# Nanobody replacements against a bacterial DUF5615 domain-containing protein

Target, a bacterial DUF5615 domain-containing protein: MLQLLLDEHISPDVAKGLRRRDEPLTVYAMTEWQDGNFLGRDDAACLTEAAARKLTLVTYDRRTIPPLLKTWAESGLSHTGVIFIDDKTIAPSDIGGLVVALARLAKDARHWNWTDRICFLTR

Starting nanobody (numbered sequentially along the chain): QVQLQESGGGLVQAGGSLRLSCAASRSLSNFLQWNWYRQPPGMQRELVATITSSGSTDYADSVKGRFTISRDRARNTVYLQMNSLKPEDTGVYYCNALGYGDGSDYLYNYWGQGTQVTVSS

Computed backbone of the complex, before any changes:
Amino acid sequence: MLQLLLDEHISPDVAKGLRRRDEPLTVYAMTEWQDGNFLGRDDAACLTEAAARKLTLVTYDRRTIPPLLKTWAESGLSHTGVIFIDDKTIAPSDIGGLVVALARLAKDARHWNWTDRICFLTR
Amino acid sequence: QVQLQESGGGLVQAGGSLRLSCAASRSLSNFLQWNWYRQPPGMQRELVATITSSGSTDYADSVKGRFTISRDRARNTVYLQMNSLKPEDTGVYYCNALGYGDGSDYLYNYWGQGTQVTVSS
């Protein structure tokens, strides 16, 4: 079952929008996580927390997250999925665009096995 | 660096079948995951099917049981077999591949140019 963790660069209004749809998606925003106390943690900590809670990480970070995924695979570690967003496809300020795109992905992929699965979000 | 080329689209009557192909310019062993997307007329692109390097597959509910994604490593090609086609399956179908470059930790997101599928009632 697809459940999302939005990284700190994604507005919590995206999470709010996803929860208010007719088929709501379980979603957490890192900016609201543990009253904001999780912010400032490095990418490995974020990936570890997502995996521990069986959450699929949603992130714009194509620089540091992908090398961590490679290292995890080489070490026999599994993650619970990562959805990458290119800011040229959907800007972080485009709250409505993010809500629509994530909801559309969930419509067709909600019940997929997201273990070690990766995806680039499309508009 | 890597090029993906779709083929096999066309016009087909409802209930018919098509097989889409996506030829990669490099060995498929360099890729983690292949996806097929489609874009219906006037709509946004949607994920249809996926296959991982280990061979694990998943499908959108709208196509499950009718579509099959597969790969042929010898031909560097990924396929989408589409059976029992419906007018709702009409759209441009895109091949998408995710992989690391040689000696790189950067995850590349490659797209083909798309192939048109039209299903008439």

All structures and binding changes here came from computer prediction, with nothing measured in the lab.

## Candidate 1: S56K+D58W

These CDR2 replacements gave higher predicted affinity than the starting nanobody and became the running best. S56 had hydrogen-bonded to target R117, whereas K56 lay against target T115 and formed a salt bridge with D116. W58 gave up the aspartate's salt bridge to target R117 but set its broad ring against both W112 and R117. Either the new charge pair or the aromatic surface could have helped.

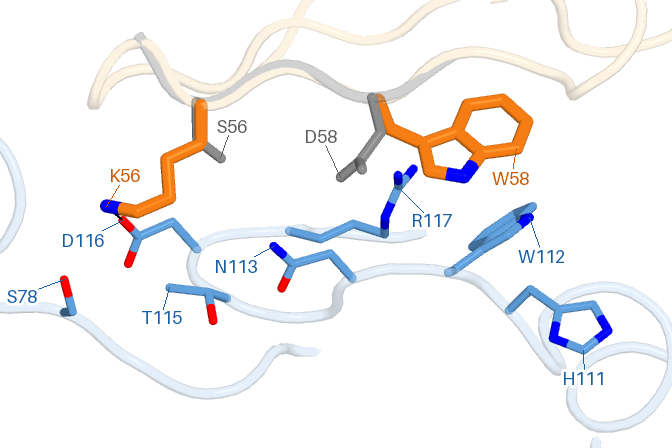
S56K and D58W near target W112, T115, D116 and R117, with old side chains gray, new ones orange and target residues blue. Throughout, dashed lines are the polar contacts of just the one model drawn; only those that persist from model to model count as bonds in the text.

## Candidate 2: L32M+W58D

Predicted binding was reduced, and candidate 1 remained the running best. In CDR1, L32 had touched target P66, L69, K70 and I118, while methionine kept only L69 and I118. D58 restored the salt bridge to target R117. The flexible methionine may have filled its largely nonpolar site less well than branched leucine, though its effect was not separated from the loss of tryptophan.

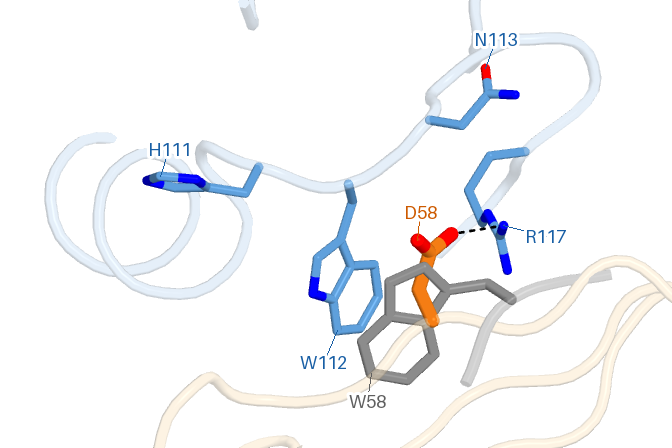
W58D beside target W112, N113 and R117.

## Candidate 3: T50N+Y100K+Y106W

This was a poorer predicted binder than the running best and was dropped. In CDR2, N50 lost threonine's hydrogen bond to target R117. In CDR3, Y100 had rested on target P66 and P67 and hydrogen-bonded to the P66 backbone, but lysine found no lasting partner. W106 stayed against target R62 and R63 without tyrosine's hydrogen bond to R62. Any of these losses could have mattered.

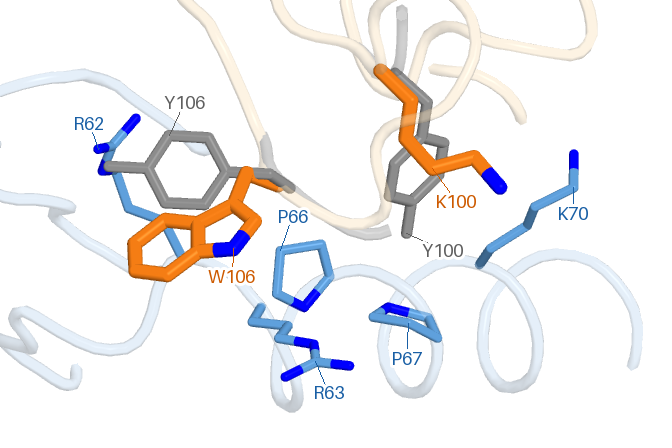
Y100K and Y106W with target R62, R63, P66, P67 and K70.

## Candidate 4: T52E+K56S+Y100F

Predicted affinity rose, making this the running best, with W58 carried along. F100 lacked the hydroxyl that had bonded to the target backbone, yet it covered P66 and P67 and reached K70. That suggested the ring mattered more than the hydrogen bond on this helix, where prolines offer a nonpolar face. In CDR2, E52 touched target D116 as threonine had, and restoring S56 removed the salt bridge to D116. The gain could not be assigned to one replacement.

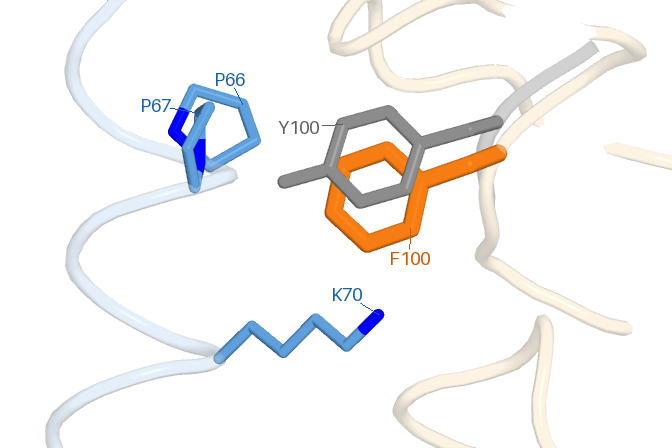
Y100F against target P66, P67 and K70.

## Candidate 5: T50K+Y106I

Predicted binding fell sharply, so candidate 4 stayed the running best. K50 traded the hydrogen bond to target R117 for one to the D116 backbone, and binder L47 and W58 lost contact with target W112. I106 still touched target R62 and R63, but its side chain could not hydrogen-bond. A lysine close to the target's arginine may have unsettled CDR2, where E52 also ended up facing the like charge of target D116.

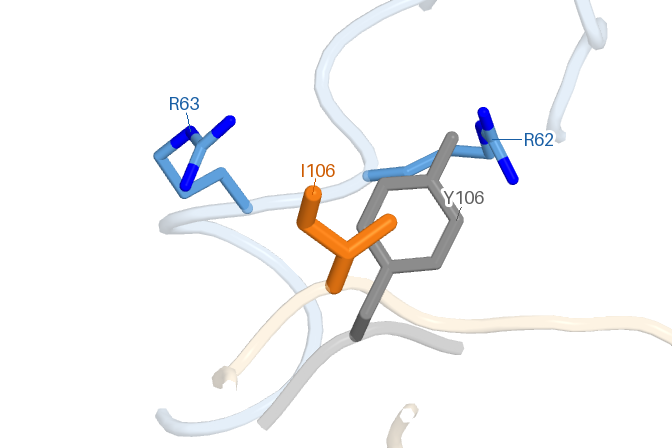
Y106I beside target R62 and R63.

## Candidate 6: Y106L+N109W

This CDR3 pair was a far poorer predicted binder and was discarded. No reliable complex was predicted, leaving no new contacts to interpret. Leucine removed the ring and hydroxyl that had engaged target R62 and R63, while tryptophan added considerable bulk where N109 had met target F120.

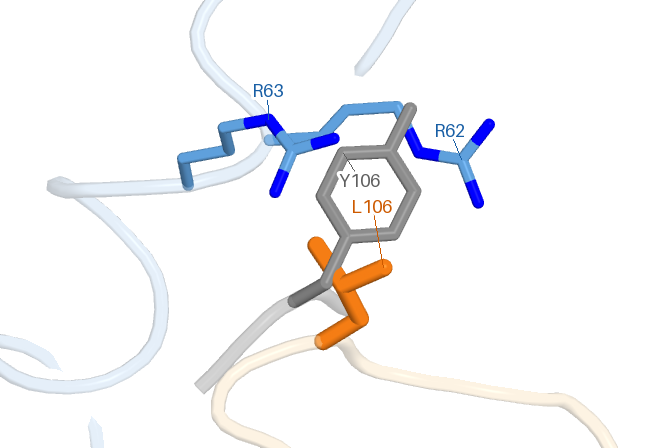
Y106L with target R62 and R63.

## Candidate 7: L32D+Q33Y+W58V

Predicted affinity was much lower, and the running best stood. The binder's placement was too uncertain to read contacts from. In the running best, L32 lay against target L69, K70 and I118, Q33 hydrogen-bonded to the I118 backbone, and W58 covered W112 and N113. Burying an aspartate among the nonpolar neighbours of position 32 would plausibly be costly, but the other replacements could have contributed.

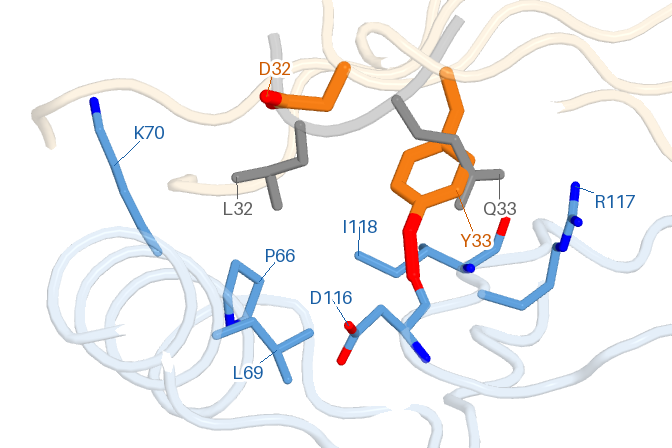
L32D and Q33Y near target L69, K70, R117 and I118.

## Candidate 8: N35L+D105E+N109S

With these replacements, predicted binding was greatly reduced, and none was kept. N35 in CDR1 had only grazed target R117, and leucine made no consistent contact. In CDR3, E105 and S109 preserved the contacts with target P67 and F120, respectively. These local changes did little to explain so large a drop, although binder T50 also lost its hydrogen bond to target R117.

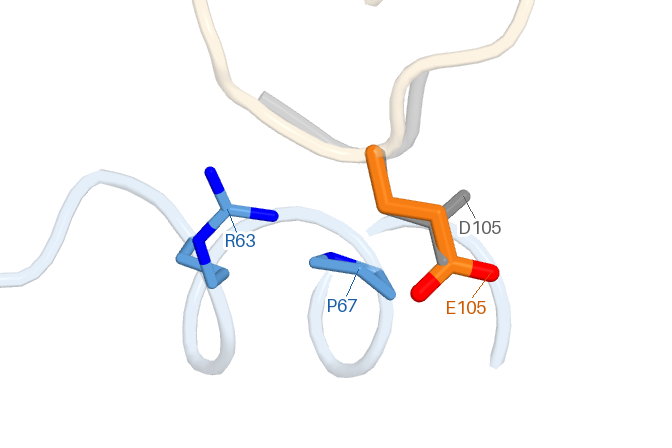
D105E near target R63 and P67.

## Candidate 9: Q33Y+S53G+L98F

The result was a much poorer predicted binder, also set aside. Y33 kept the hydrogen bond to the target I118 backbone and added contact with R117. F98 in CDR3 met target I118, C119 and F120, just as leucine had, and G53 in CDR2 lost only a faint contact with target A73. The larger rings may have shifted the fit, since binder T50, E52 and W58 all lost interactions.

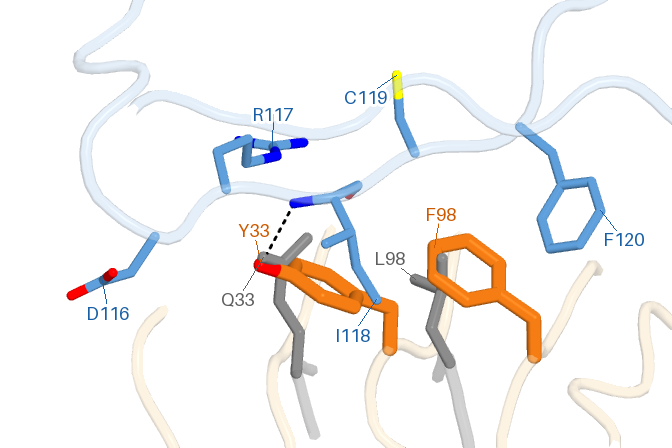
Q33Y and L98F along target R117, I118, C119 and F120.

## Candidate 10: N35P+Y106D

Predicted affinity dropped steeply, leaving the running best in place. The prediction did not settle on a trustworthy binding mode. Proline at 35 removed a backbone NH and may have disturbed the nanobody's own strand. Aspartate at 106 offered a charge complementary to target R62 and R63, but sacrificed tyrosine's reach and flat surface.

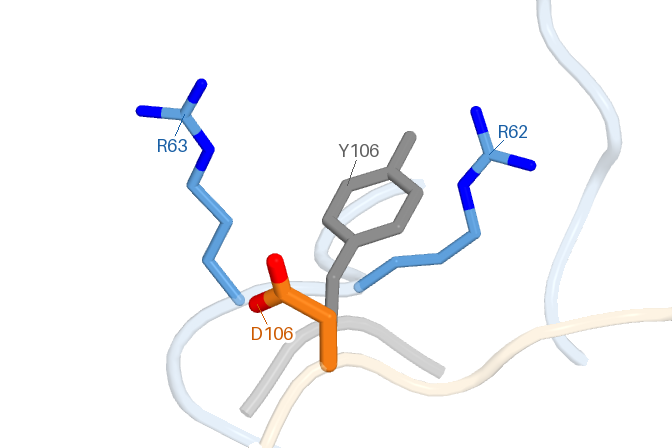
Y106D near target R62 and R63.

## Candidate 11: L32I+L98W

Predicted binding was reduced, and neither replacement was carried forward. I32 kept target K70 and I118 but lost L69. W98 reached target R62 and retained F120 while leaving I118 and C119. Binder E52 gained a salt bridge to target R117, which did not rescue the design. Shape, beyond hydrophobicity alone, seemed to matter around target I118.

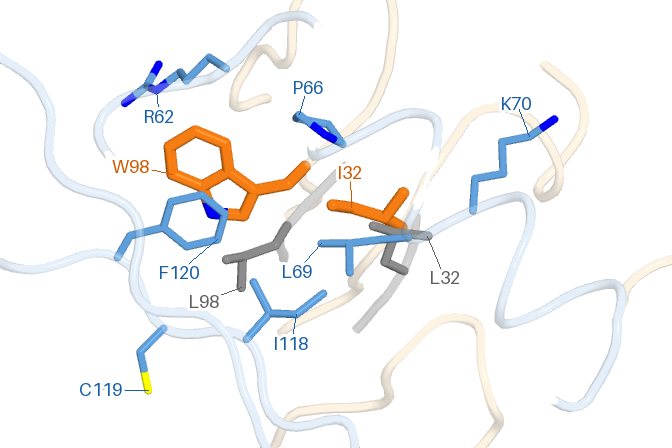
L32I and L98W among target R62, L69, K70, I118 and F120.

## Candidate 12: L98S+F100T+N109D

These CDR3 replacements lowered predicted affinity and were not kept. S98 retained only target I118 from leucine's patch, and T100 no longer held target P66, P67 or K70. D109 touched target F120 as asparagine had. The small polar side chains at 98 and 100 probably left too much nonpolar target surface uncovered.

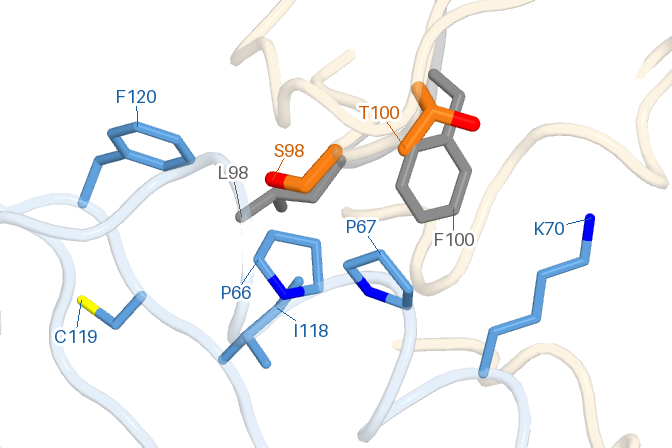
L98S and F100T with target P66, P67, K70, I118, C119 and F120.

## Candidate 13: L98E+Y106N+N109K

This candidate was a far poorer predicted binder than the running best, which stayed unchanged. Its docking was uncertain, so any explanation rested on the old contacts. Charges replaced neutral side chains that had faced target I118, C119 and F120, and asparagine replaced the ring beside target R62 and R63. Stripping water from charged groups on such a nonpolar strand would be expected to cost binding energy.

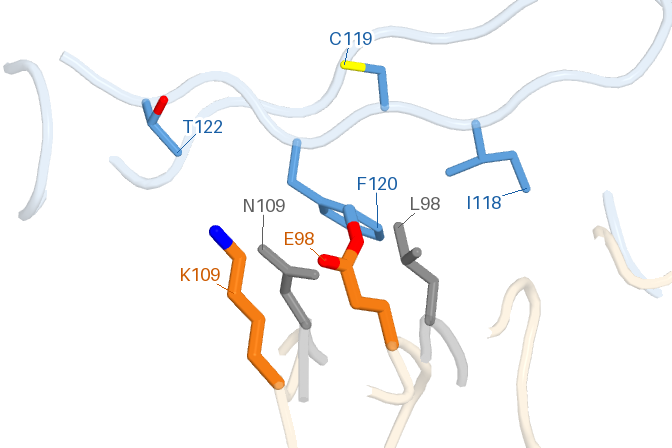
L98E and N109K near target I118, C119 and F120.

## Candidate 14: L32I+Y106D

Predicted binding was strongly reduced, so candidate 4 continued as the running best. I32 touched only target I118, losing L69 and K70. D106 lost the hydrogen bond and scarcely reached target R62 and R63. Opposite charge apparently offered little when the side chain was too short to engage the arginines.

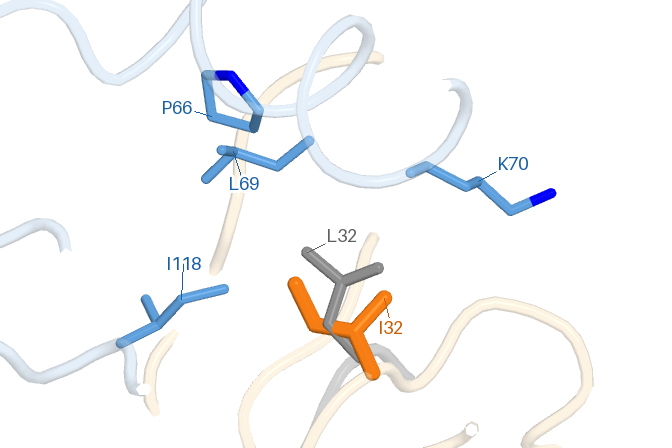
L32I near target P66, L69, K70 and I118.

## Candidate 15: E52T+S53L+W58D

Predicted affinity was higher, and this CDR2 combination became the running best. S53 had only brushed target A73, whereas leucine lay against both A73 and K70, whose long aliphatic stem suits a nonpolar neighbour. T52 kept contact with target D116 without placing a negative charge beside it. D58 retained target W112 and N113, adding a hydrogen bond to the N113 backbone and a salt bridge to R117. Binder S54 also gained a hydrogen bond to target D116.

W58D had been part of a poorer predicted binder in candidate 2, so its value apparently depended on, or was masked by, the accompanying replacements.

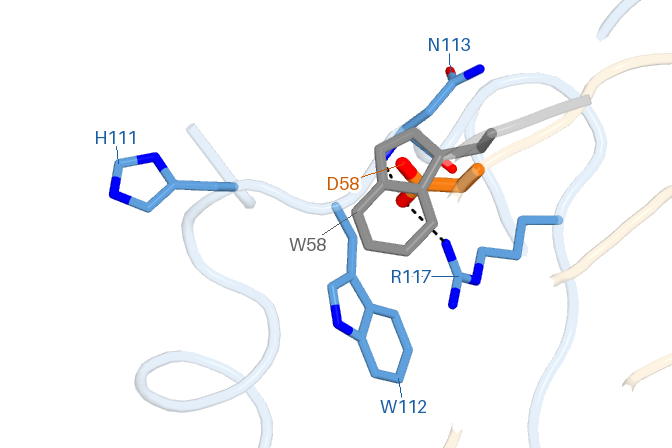
W58D with target W112, N113 and R117.

## Candidate 16: L32M+S54G+Y106E

Predicted binding was reduced relative to candidate 15, which remained the running best. M32 again lost target P66. In CDR2, G54 gave up the hydrogen bond to target D116, and nearby binder S56 and T57 lost theirs to the target loop at N113 and T115. E106 formed salt bridges with target R62 and R63, yet the combination still fell short, perhaps because CDR2 had loosened.

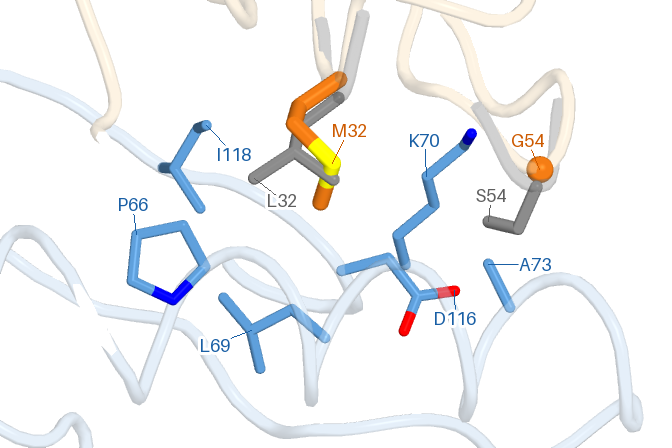
L32M and S54G near target P66, L69, K70, D116 and I118.

## The overall best and what this target favors

Candidate 15 was the best design, a far better predicted binder than the start, with a confidently modelled interface. After the reversions, it differed from the starting nanobody only by S53L+Y100F.

Final sequence: QVQLQESGGGLVQAGGSLRLSCAASRSLSNFLQWNWYRQPPGMQRELVATITLSGSTDYADSVKGRFTISRDRARNTVYLQMNSLKPEDTGVYYCNALGFGDGSDYLYNYWGQGTQVTVSS

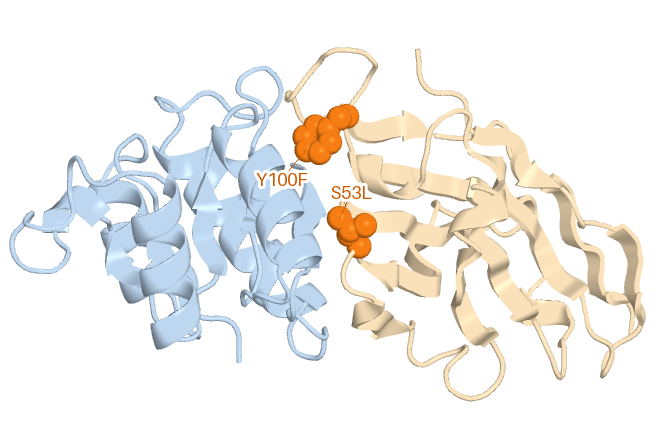
The whole final complex, with the target pale blue, the binder pale orange and side chains that differ from the start as orange spheres.

Every candidate combined replacements, so these preferences are inferences. The predictions favored nonpolar cover on the target helix from P66 to A73: an aromatic ring at binder 100 over P66 and P67, and leucine at 53 against K70 and A73. They also favored leucines at binder 32 and 98 around target I118. Binder L107, never varied, met target P66, F84, I118 and F120, while binder Q33 hydrogen-bonded to the I118 backbone.

Along the target stretch from W112 to R117, the best design used small polar side chains at binder 50, 52, 54 and 56. Aspartate at 58 paired with target R117, though tryptophan was also accommodated there. Beside target R62 and R63, the predictions favored tyrosine at binder 106, which supplied both a ring and a hydrogen bond. Every candidate that replaced it had lower predicted affinity.

The predictions argued against charged or small polar residues at binder 32, 98 and 100, against reshaping or enlarging the leucines at 32 and 98, and against trading Y106 for an acid simply to match the target's arginines.